# Designing a minibinder against Dopa 4,5-dioxygenase

The target is Dopa 4,5-dioxygenase from Dikarya.

Target sequence: MSSRLPANPAPTTYPSPLEGIDTSIPLPTTRNADGKSLTNLEPRVRSRAYEEFVEPITKNNNGFDFHIYYMQSVPAQLQFARELHERIRREFPELRIYTFWEKPVGPHPVAMFEVNTFTPHQTGALFSWLAVHRGPLSVLIHPNTDDAYRDHTELPTWMGKPWPLYTDLLKGH

Starting binder sequence: MTEREKELLEKFKEAYDAWMDSNPGPYGMLKDMFEQFAKDNNLTIKEVIDLYYKYYEVFYPGEKLPI

A model of the two together, with the target as the first chain:
Amino acid sequence: MSSRLPANPAPTTYPSPLEGIDTSIPLPTTRNADGKSLTNLEPRVRSRAYEEFVEPITKNNNGFDFHIYYMQSVPAQLQFARELHERIRREFPELRIYTFWEKPVGPHPVAMFEVNTFTPHQTGALFSWLAVHRGPLSVLIHPNTDDAYRDHTELPTWMGKPWPLYTDLLKGH
Amino acid sequence: MTEREKELLEKFKEAYDAWMDSNPGPYGMLKDMFEQFAKDNNLTIKEVIDLYYKYYEVFYPGEKLPI
């Protein structure tokens, strides 16, 4: 077939990032004083995304789940994860945190515990804190929408090595 | 629920509770348990997954699913 197909065409299932946005005013082509970063349009109004989760992330409950994984058969990981669970409870007493699982449950291939965040501020704070303090443990970070399958397949971000999830469990649910 | 559905749910409860009580290795293979249960009972994987959700609905009402 044609050898002129794009090397990596955009998926047809994703809307354009510019959909719904007024692009009639051109962006500046100038750079800031550092000679590298780009000048943006004035006025520089902060995005609403700083204060509210973007659609379709839920706003009437926690917008994000953080799952912190550990290998329960490795005593050093078990000890570290148990201490991290306690530390998160002490550091972020306003966040919802669930029981410390000592075995795999649900779609999770190893033991884990879960922390919930309810605002963009909480999500950013926990993200940056875990980047420094998670140690050797991987973290699954996913939004909550009305589509759990998509939340665990298309929408996650992983800190550390990703674990394979049993996502078939989530189809149609 | 029909009598067959009640029977299957009780069988699933026994198998799943036993799986949960074991200490699977670094990869807890719920998929493998479901595939074996499906074979043993002549069910599809979807039917076993439906039993999984029914198990929590019936035996742990009001609790968050571990997903």
């Amino acid at each position: 077939m044609s050898s002129r197909l794009p090397a990596n065409p955009a998926p047809t299932t994703y809307p354009s990032p510019l959909e719904g946005i007024d692009t009639s005013i051109p962006l500046p082509t100038t750079r800031n004083a550092d000679g590298k970063s780009l000048t943006n349009l004035e006025p520089r109004v902060r995005s609403r995304a700083y204060e509210e989760f973007v659609e379709p992330i839920t706003k009437n409950n926690n917008g994000f789940d953080f799952h912190i994984y550990y290998m329960q058969s490795v005593p050093a990981q078990l000890q570290f994860a148990r201490e991290l669970h306690e530390r998160i409870r002490r550091e972020f007493p306003e966040l919802r945190i669930y029981t410390f699982w000592e075995k795999p449950v649900g779609p999770h291939p190893v033991a884990m515990f879960e922390v919930n965040t309810f605002t963009p501020h909480q999500t950013g704070a926990l993200f940056s804190w875990l980047a420094v303090h998670r140690g050797p443990l991987s973290v699954l970070i996913h939004p909550n929408t009305d589509d759990a399958y998509r939340d665990h397949t298309e929408l996650p971000t992983w800190m550390g090595k990703p674990w394979p999830l049993y996502t078939d469990l989530l189809k149609g649910h | 629920m029909t009598e067959r559905e009640k029977e299957l749910l009780e069988k699933f409860k026994e198998a799943y509770d036993a799986w949960m009580d074991s200490n699977p290795g670094p990869y807890g293979m719920l998929k493998d348990m479901f595939e074996q249960f499906a074979k043993d009972n002549n069910l599809t994987i979807k039917e076993v997954i439906d039993l999984y959700y029914k198990y929590y609905e019936v035996f742990y009402p009001g609790e968050k699913l571990p997903i």

Every structure and outcome described here is a computed prediction, and none rests on a binding measurement.

## Helices 2 and 3 and the central loop

In K31S/Y52H, the replaced binder residues are Lys31 of helix 2, which lies against target Tyr166, and Tyr52 of helix 3, which rests on target Leu169. The pair is predicted to hurt binding relative to the starting design, our initial reference. No reliable pose emerges. Both replacements remove nonpolar surface, and either could be responsible.

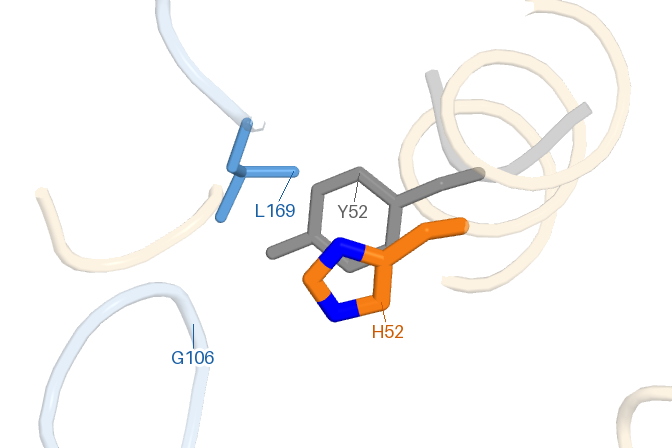
Y52H beside target Gly106 and Leu169, with the old side chain gray, the new one orange and target residues blue. Only one of the repeated predictions is pictured each time, with dashes for its possible hydrogen bonds; a bond that most other predictions lack is treated as absent in the text.

P26W replaces a proline in the binder's central loop that touches target Met71. The predicted change is neutral, so the reference stays. The tryptophan also reaches target Trp163, but binder Pro24 loses its backbone hydrogen bond to target Gln72, so gains and losses may cancel.

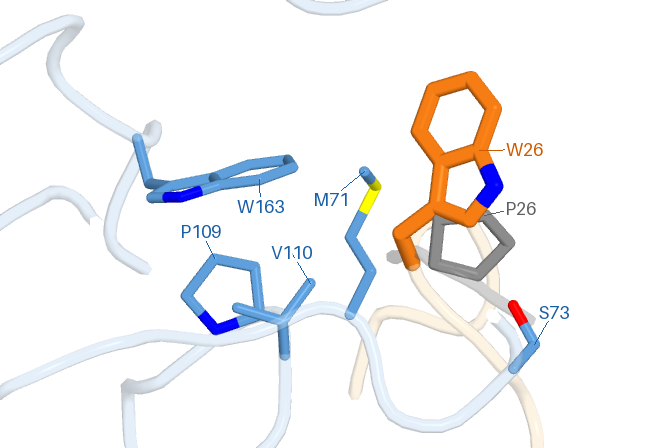
P26W with target Met71 and Trp163.

L30T/L65I alters Leu30 of helix 2, which sits against target Gly106 and Tyr166, and Leu65, a binder tail residue without a lasting contact. Modelled affinity improves, and this variant becomes the reference. Thr30 keeps the Tyr166 contact and hydrogen-bonds to the Gly106 backbone, while Ile65 still makes no steady contact. Pairing a hydroxyl with exposed backbone plausibly helps, although neither replacement is tested alone.

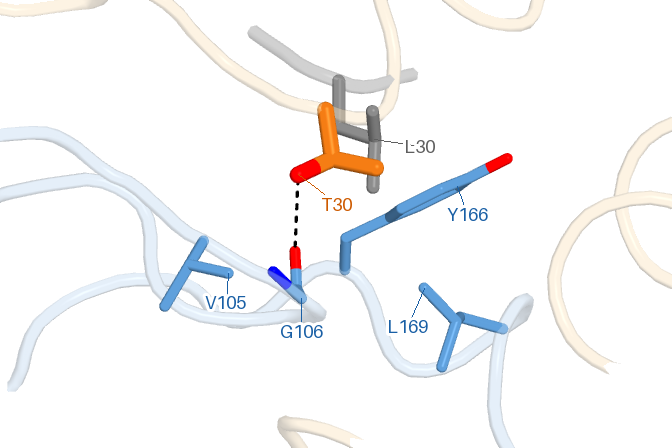
L30T with target Gly106 and Tyr166.

## The loops and helix 1

P66A removes the binder's tail proline that lies across target Trp101 and Val105. It is predicted to hurt binding, and the model finds no dependable pose. Alanine probably covers too little of this hydrophobic patch.

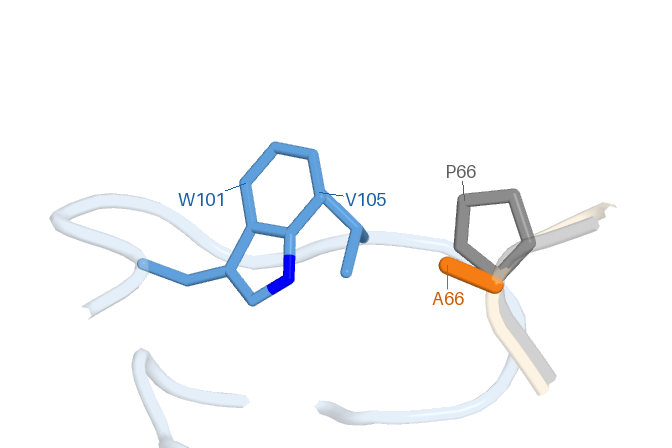
P66A with target Trp101 and Val105.

M29A shortens a binder loop methionine that touches target Pro109. The computed result is a neutral change, and it is not adopted. Ala29 has no persistent contact, suggesting that the methionine contributes little in this pose.

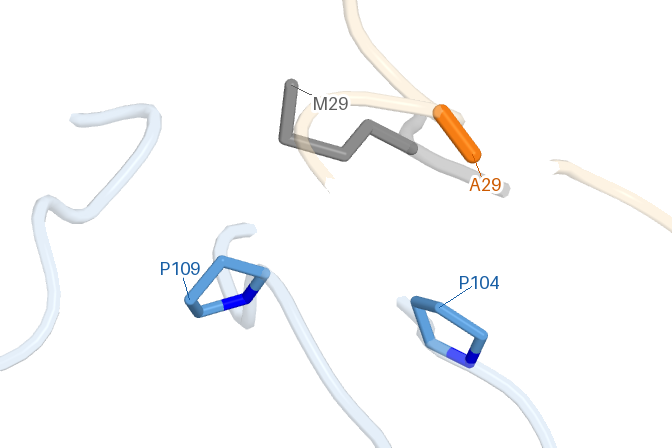
M29A with target Pro104 and Pro109.

M20F/P66Y replaces Met20 of helix 1, which touches and makes a backbone hydrogen bond with target Lys103, and binder Pro66 on the Trp101 and Val105 patch. Predicted affinity is on par with the reference, which is retained. Phe20 keeps the bond and spreads onto that patch, and Tyr66 preserves the proline's contacts. Position 66 may therefore need coverage more than proline itself.

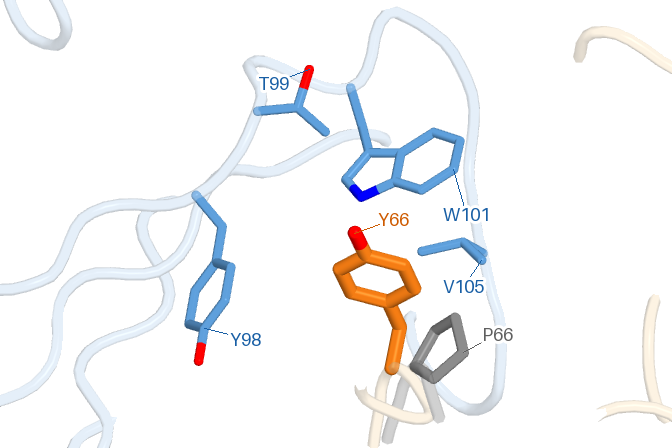
P66Y with target Trp101 and Val105.

## Helix 3 and its neighbors

I49W/I67V changes Ile49 of helix 3, which meets target Leu169, and the binder's terminal Ile67, which touches target Leu170 and bonds through its backbone to target His108. The pair is predicted to hurt binding severely, leaving no credible pose. Tryptophan may crowd Leu169, or valine may fall short of Leu170.

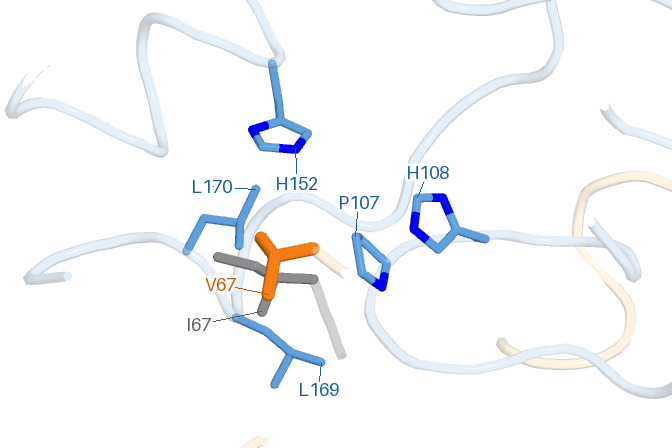
I67V with target His108 and Leu170.

F34M/Y53F replaces two binder aromatics. Phe34 of helix 2 covers target Tyr166 and Leu169, while Tyr53 of helix 3 touches target His173 and hydrogen-bonds to the Leu169 backbone. The prediction is a setback. Met34 reaches only Leu169, and binder Thr30 also loses Tyr166. Phe53 touches Leu169 and His173 but has no hydroxyl for the bond. Either site could account for the decline.

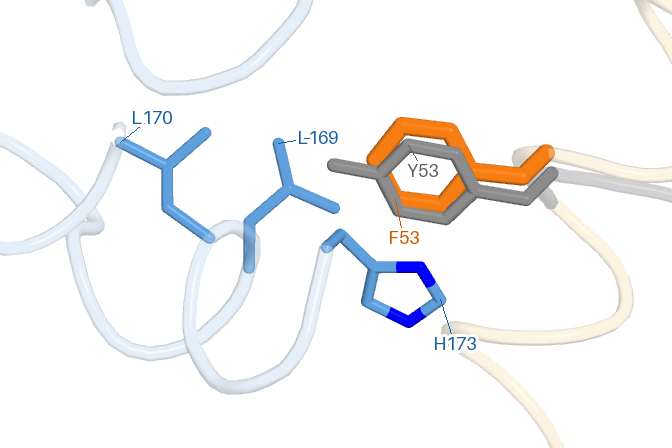
Y53F with target Leu169 and His173.

M20I/I49Y changes binder Met20, beside target Lys103, and binder Ile49, on target Leu169. Computed affinity declines sharply, and no trustworthy pose is found. Both variants with a large aromatic at position 49 fare badly, which suggests limited room, although each carries a second replacement.

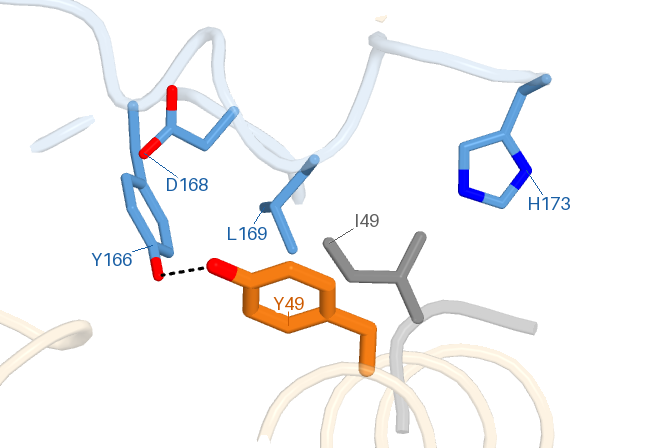
I49Y with target Tyr166 and Leu169.

Y53H acts alone on the binder tyrosine that bonds to the backbone of target Leu169 and touches His173. It is predicted to hurt binding. His53 retains both interactions, while elsewhere binder Lys64 gains a salt bridge to target Asp65 and binder Tyr27 leaves target Val110. The local contacts do not explain the loss.

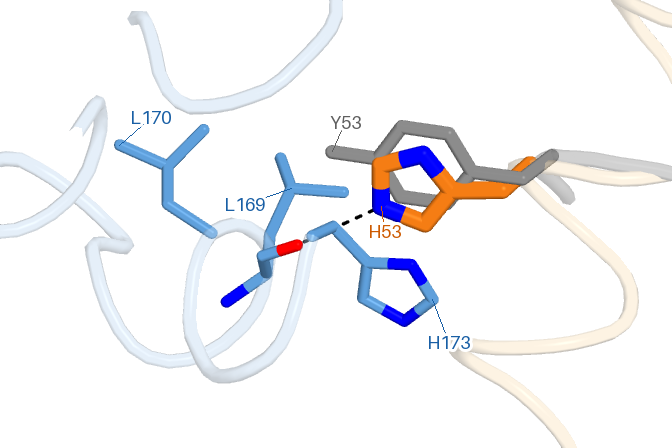
Y53H with target Leu169 and His173.

## Helix 1 and the loop contacts

M20Q/P26Q/Y52F replaces binder Met20, Pro26 and Tyr52, which in the reference touch target Lys103, Ser73 and Leu169, respectively. The modelled effect is neutral, and the reference stands. Gln20 keeps only the backbone bond to Lys103, Gln26 hydrogen-bonds to Ser73 and touches target Met71, and Phe52 stays on Leu169. The hydroxyl at position 52 seems dispensable in this pose.

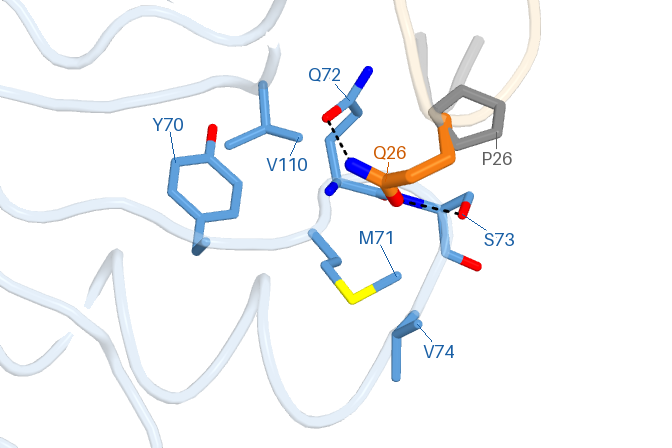
P26Q with target Met71 and Ser73.

Y27I/K64S/P66A alters three binder loop residues. Tyr27 lies against target Val110 and Trp163, Lys64 touches target Tyr98 and forms a salt bridge with Glu114, and Pro66 covers target Trp101 and Val105. Predicted affinity falls far below the reference, with no convincing pose. P66A is unfavorable alone, and losing an aromatic ring and a charge pair may compound the damage.

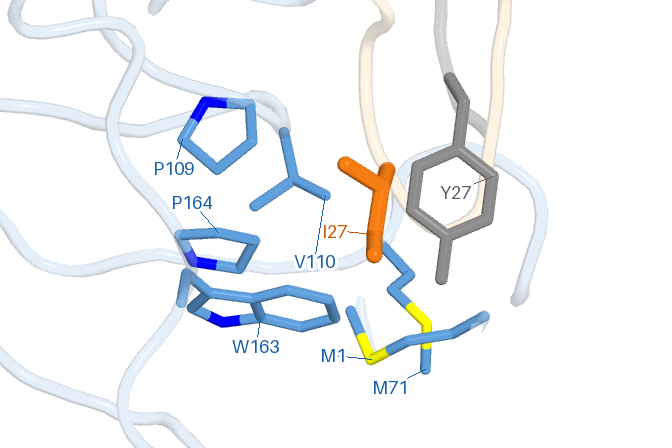
Y27I with target Val110 and Trp163.

M20A trims the helix 1 methionine that touches and bonds to target Lys103. It is predicted to help binding greatly and becomes the reference. The pose shifts: Ala20 still touches Lys103, but its backbone now bonds to target Gln72, as does that of binder Asp21. Binder Tyr16 bonds to the backbone of target Pro104, and binder Trp19 settles against that proline.

The small side chain probably lets helix 1 seat in a way that the larger ones do not. The shift costs some contacts, including the bond from binder Thr30 to target Gly106, so that bond is evidently not essential.

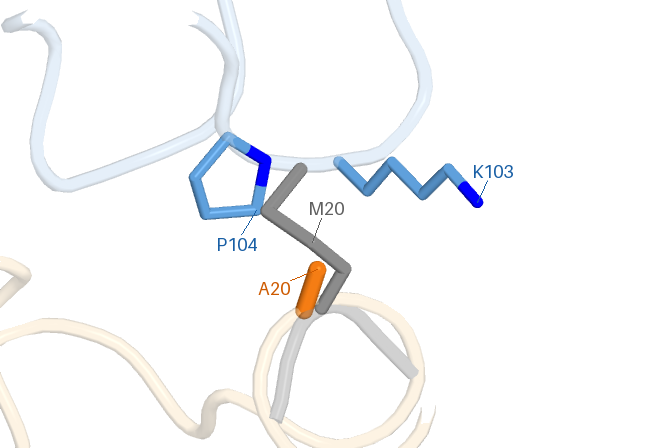
M20A with target Lys103 and Pro104, the old binder laid onto the new pose.

## The rim and the hydrophobic contacts beside it

P26W/I45T/K46Y changes binder Pro26, now against target Trp163, and two helix 3 residues: Ile45, which grazes target Tyr166, and Lys46, which has no steady partner. The prediction is an improvement, and the variant becomes the reference. Trp26 only brushes target Met71 and Trp163, Thr45 grazes Tyr166, and Tyr46 lightly touches target His173. Such faint contacts do not explain the gain, and no single replacement can be credited.

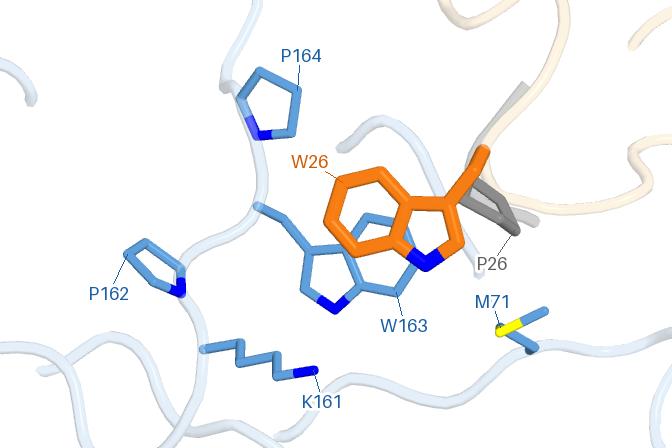
P26W with target Met71 and Trp163.

Y46W enlarges the binder tyrosine that skims target His173. Modelled affinity is on par with the reference, so tyrosine stays. Trp46 lies against target Arg4 and Lys171, contacts that apparently add little.

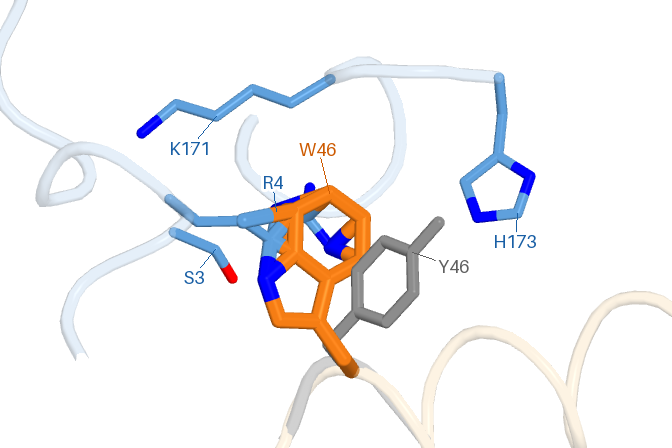
Y46W with target Arg4, Lys171 and His173.

N23Q/P66A replaces binder loop residue Asn23, which touches target Pro104 and bonds to the backbone of Pro109, and binder Pro66, which covers target Trp101 and Val105 and makes a backbone bond to His108. The pair is predicted to hurt binding. Gln23 keeps its predecessor's contacts and adds a backbone bond to target Gln72. Ala66 keeps the His108 bond but loses the hydrophobic patch, the likelier cause given the result for P66A alone.

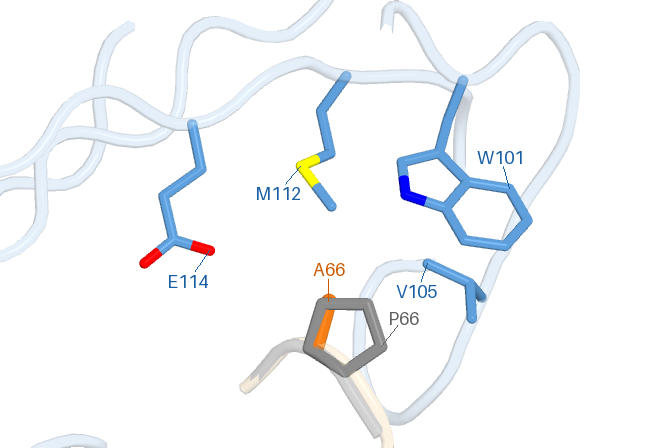
P66A with target Trp101 and Val105.

F34L replaces the helix 2 phenylalanine that rests on target Tyr166. The computed outcome is a major setback, without a reliable pose. Together with the Met34 variant, this suggests that Tyr166 needs a broad aromatic partner.

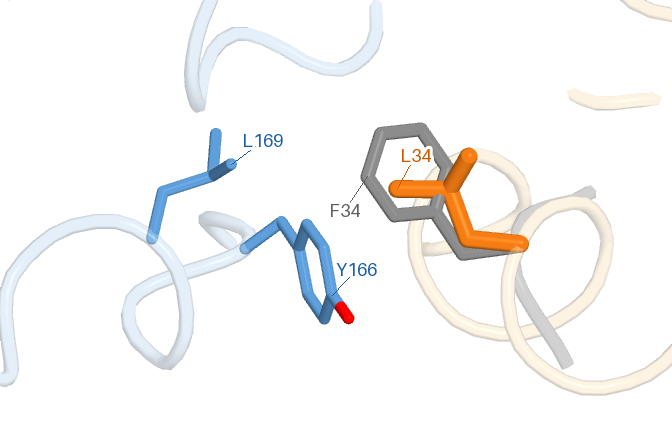
F34L with target Tyr166 and Leu169.

P24N changes a binder loop proline that only grazes target Met71 and Ser73. Predicted affinity matches the reference, which is kept. Asn24 brushes target Pro109, while binder Asn23 loses contact with target Pro104. This peripheral position appears tolerant.

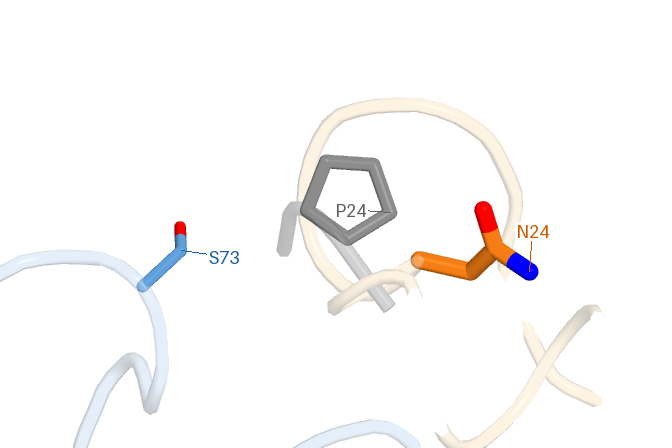
P24N with target Ser73.

## What the target favors

The best design carries M20A/P26W/L30T/I45T/K46Y/L65I. It is predicted to bind far better than the starting design, and its interface is modelled with confidence.

Final binder sequence: MTEREKELLEKFKEAYDAWADSNPGWYGMTKDMFEQFAKDNNLTTYEVIDLYYKYYEVFYPGEKIPI

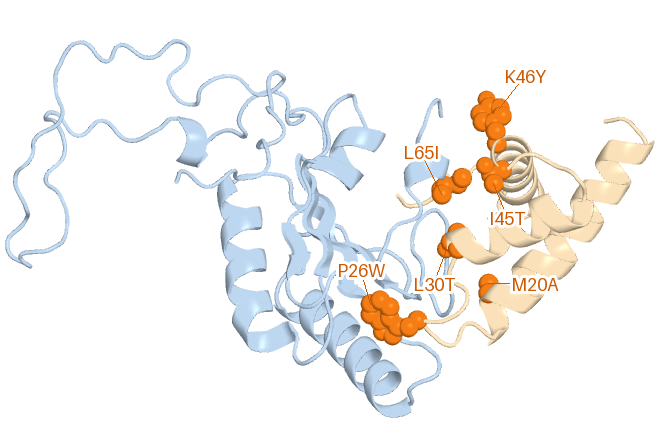
The final complex, with the target pale blue, the binder pale orange and side chains that differ from the start as orange spheres.

The predictions favor close hydrophobic coverage of target Tyr166 and Leu169, using phenylalanine at binder position 34, isoleucine at 49 and tyrosine at 53. Binder Thr30, Lys31 and an aromatic residue at 52 complete this surface. Nonaromatic residues at 34 and histidine at 53 are best avoided, as, less certainly, are bulky aromatics at 49.

At the target loop around Lys103 and Pro104, the models favor alanine at binder position 20, with binder Tyr16, Trp19, Asp21 and Asn23 supplying packing, hydrogen bonds and a salt bridge to Lys103. In the binder's tail, position 66 should cover target Trp101 and Val105, as proline or tyrosine does and alanine does not, while Ile67 sits against target Pro107, His152 and Leu170. Binder positions 24, 26 and 46 accept some variety, and extra contacts there do not by themselves bring better predicted binding.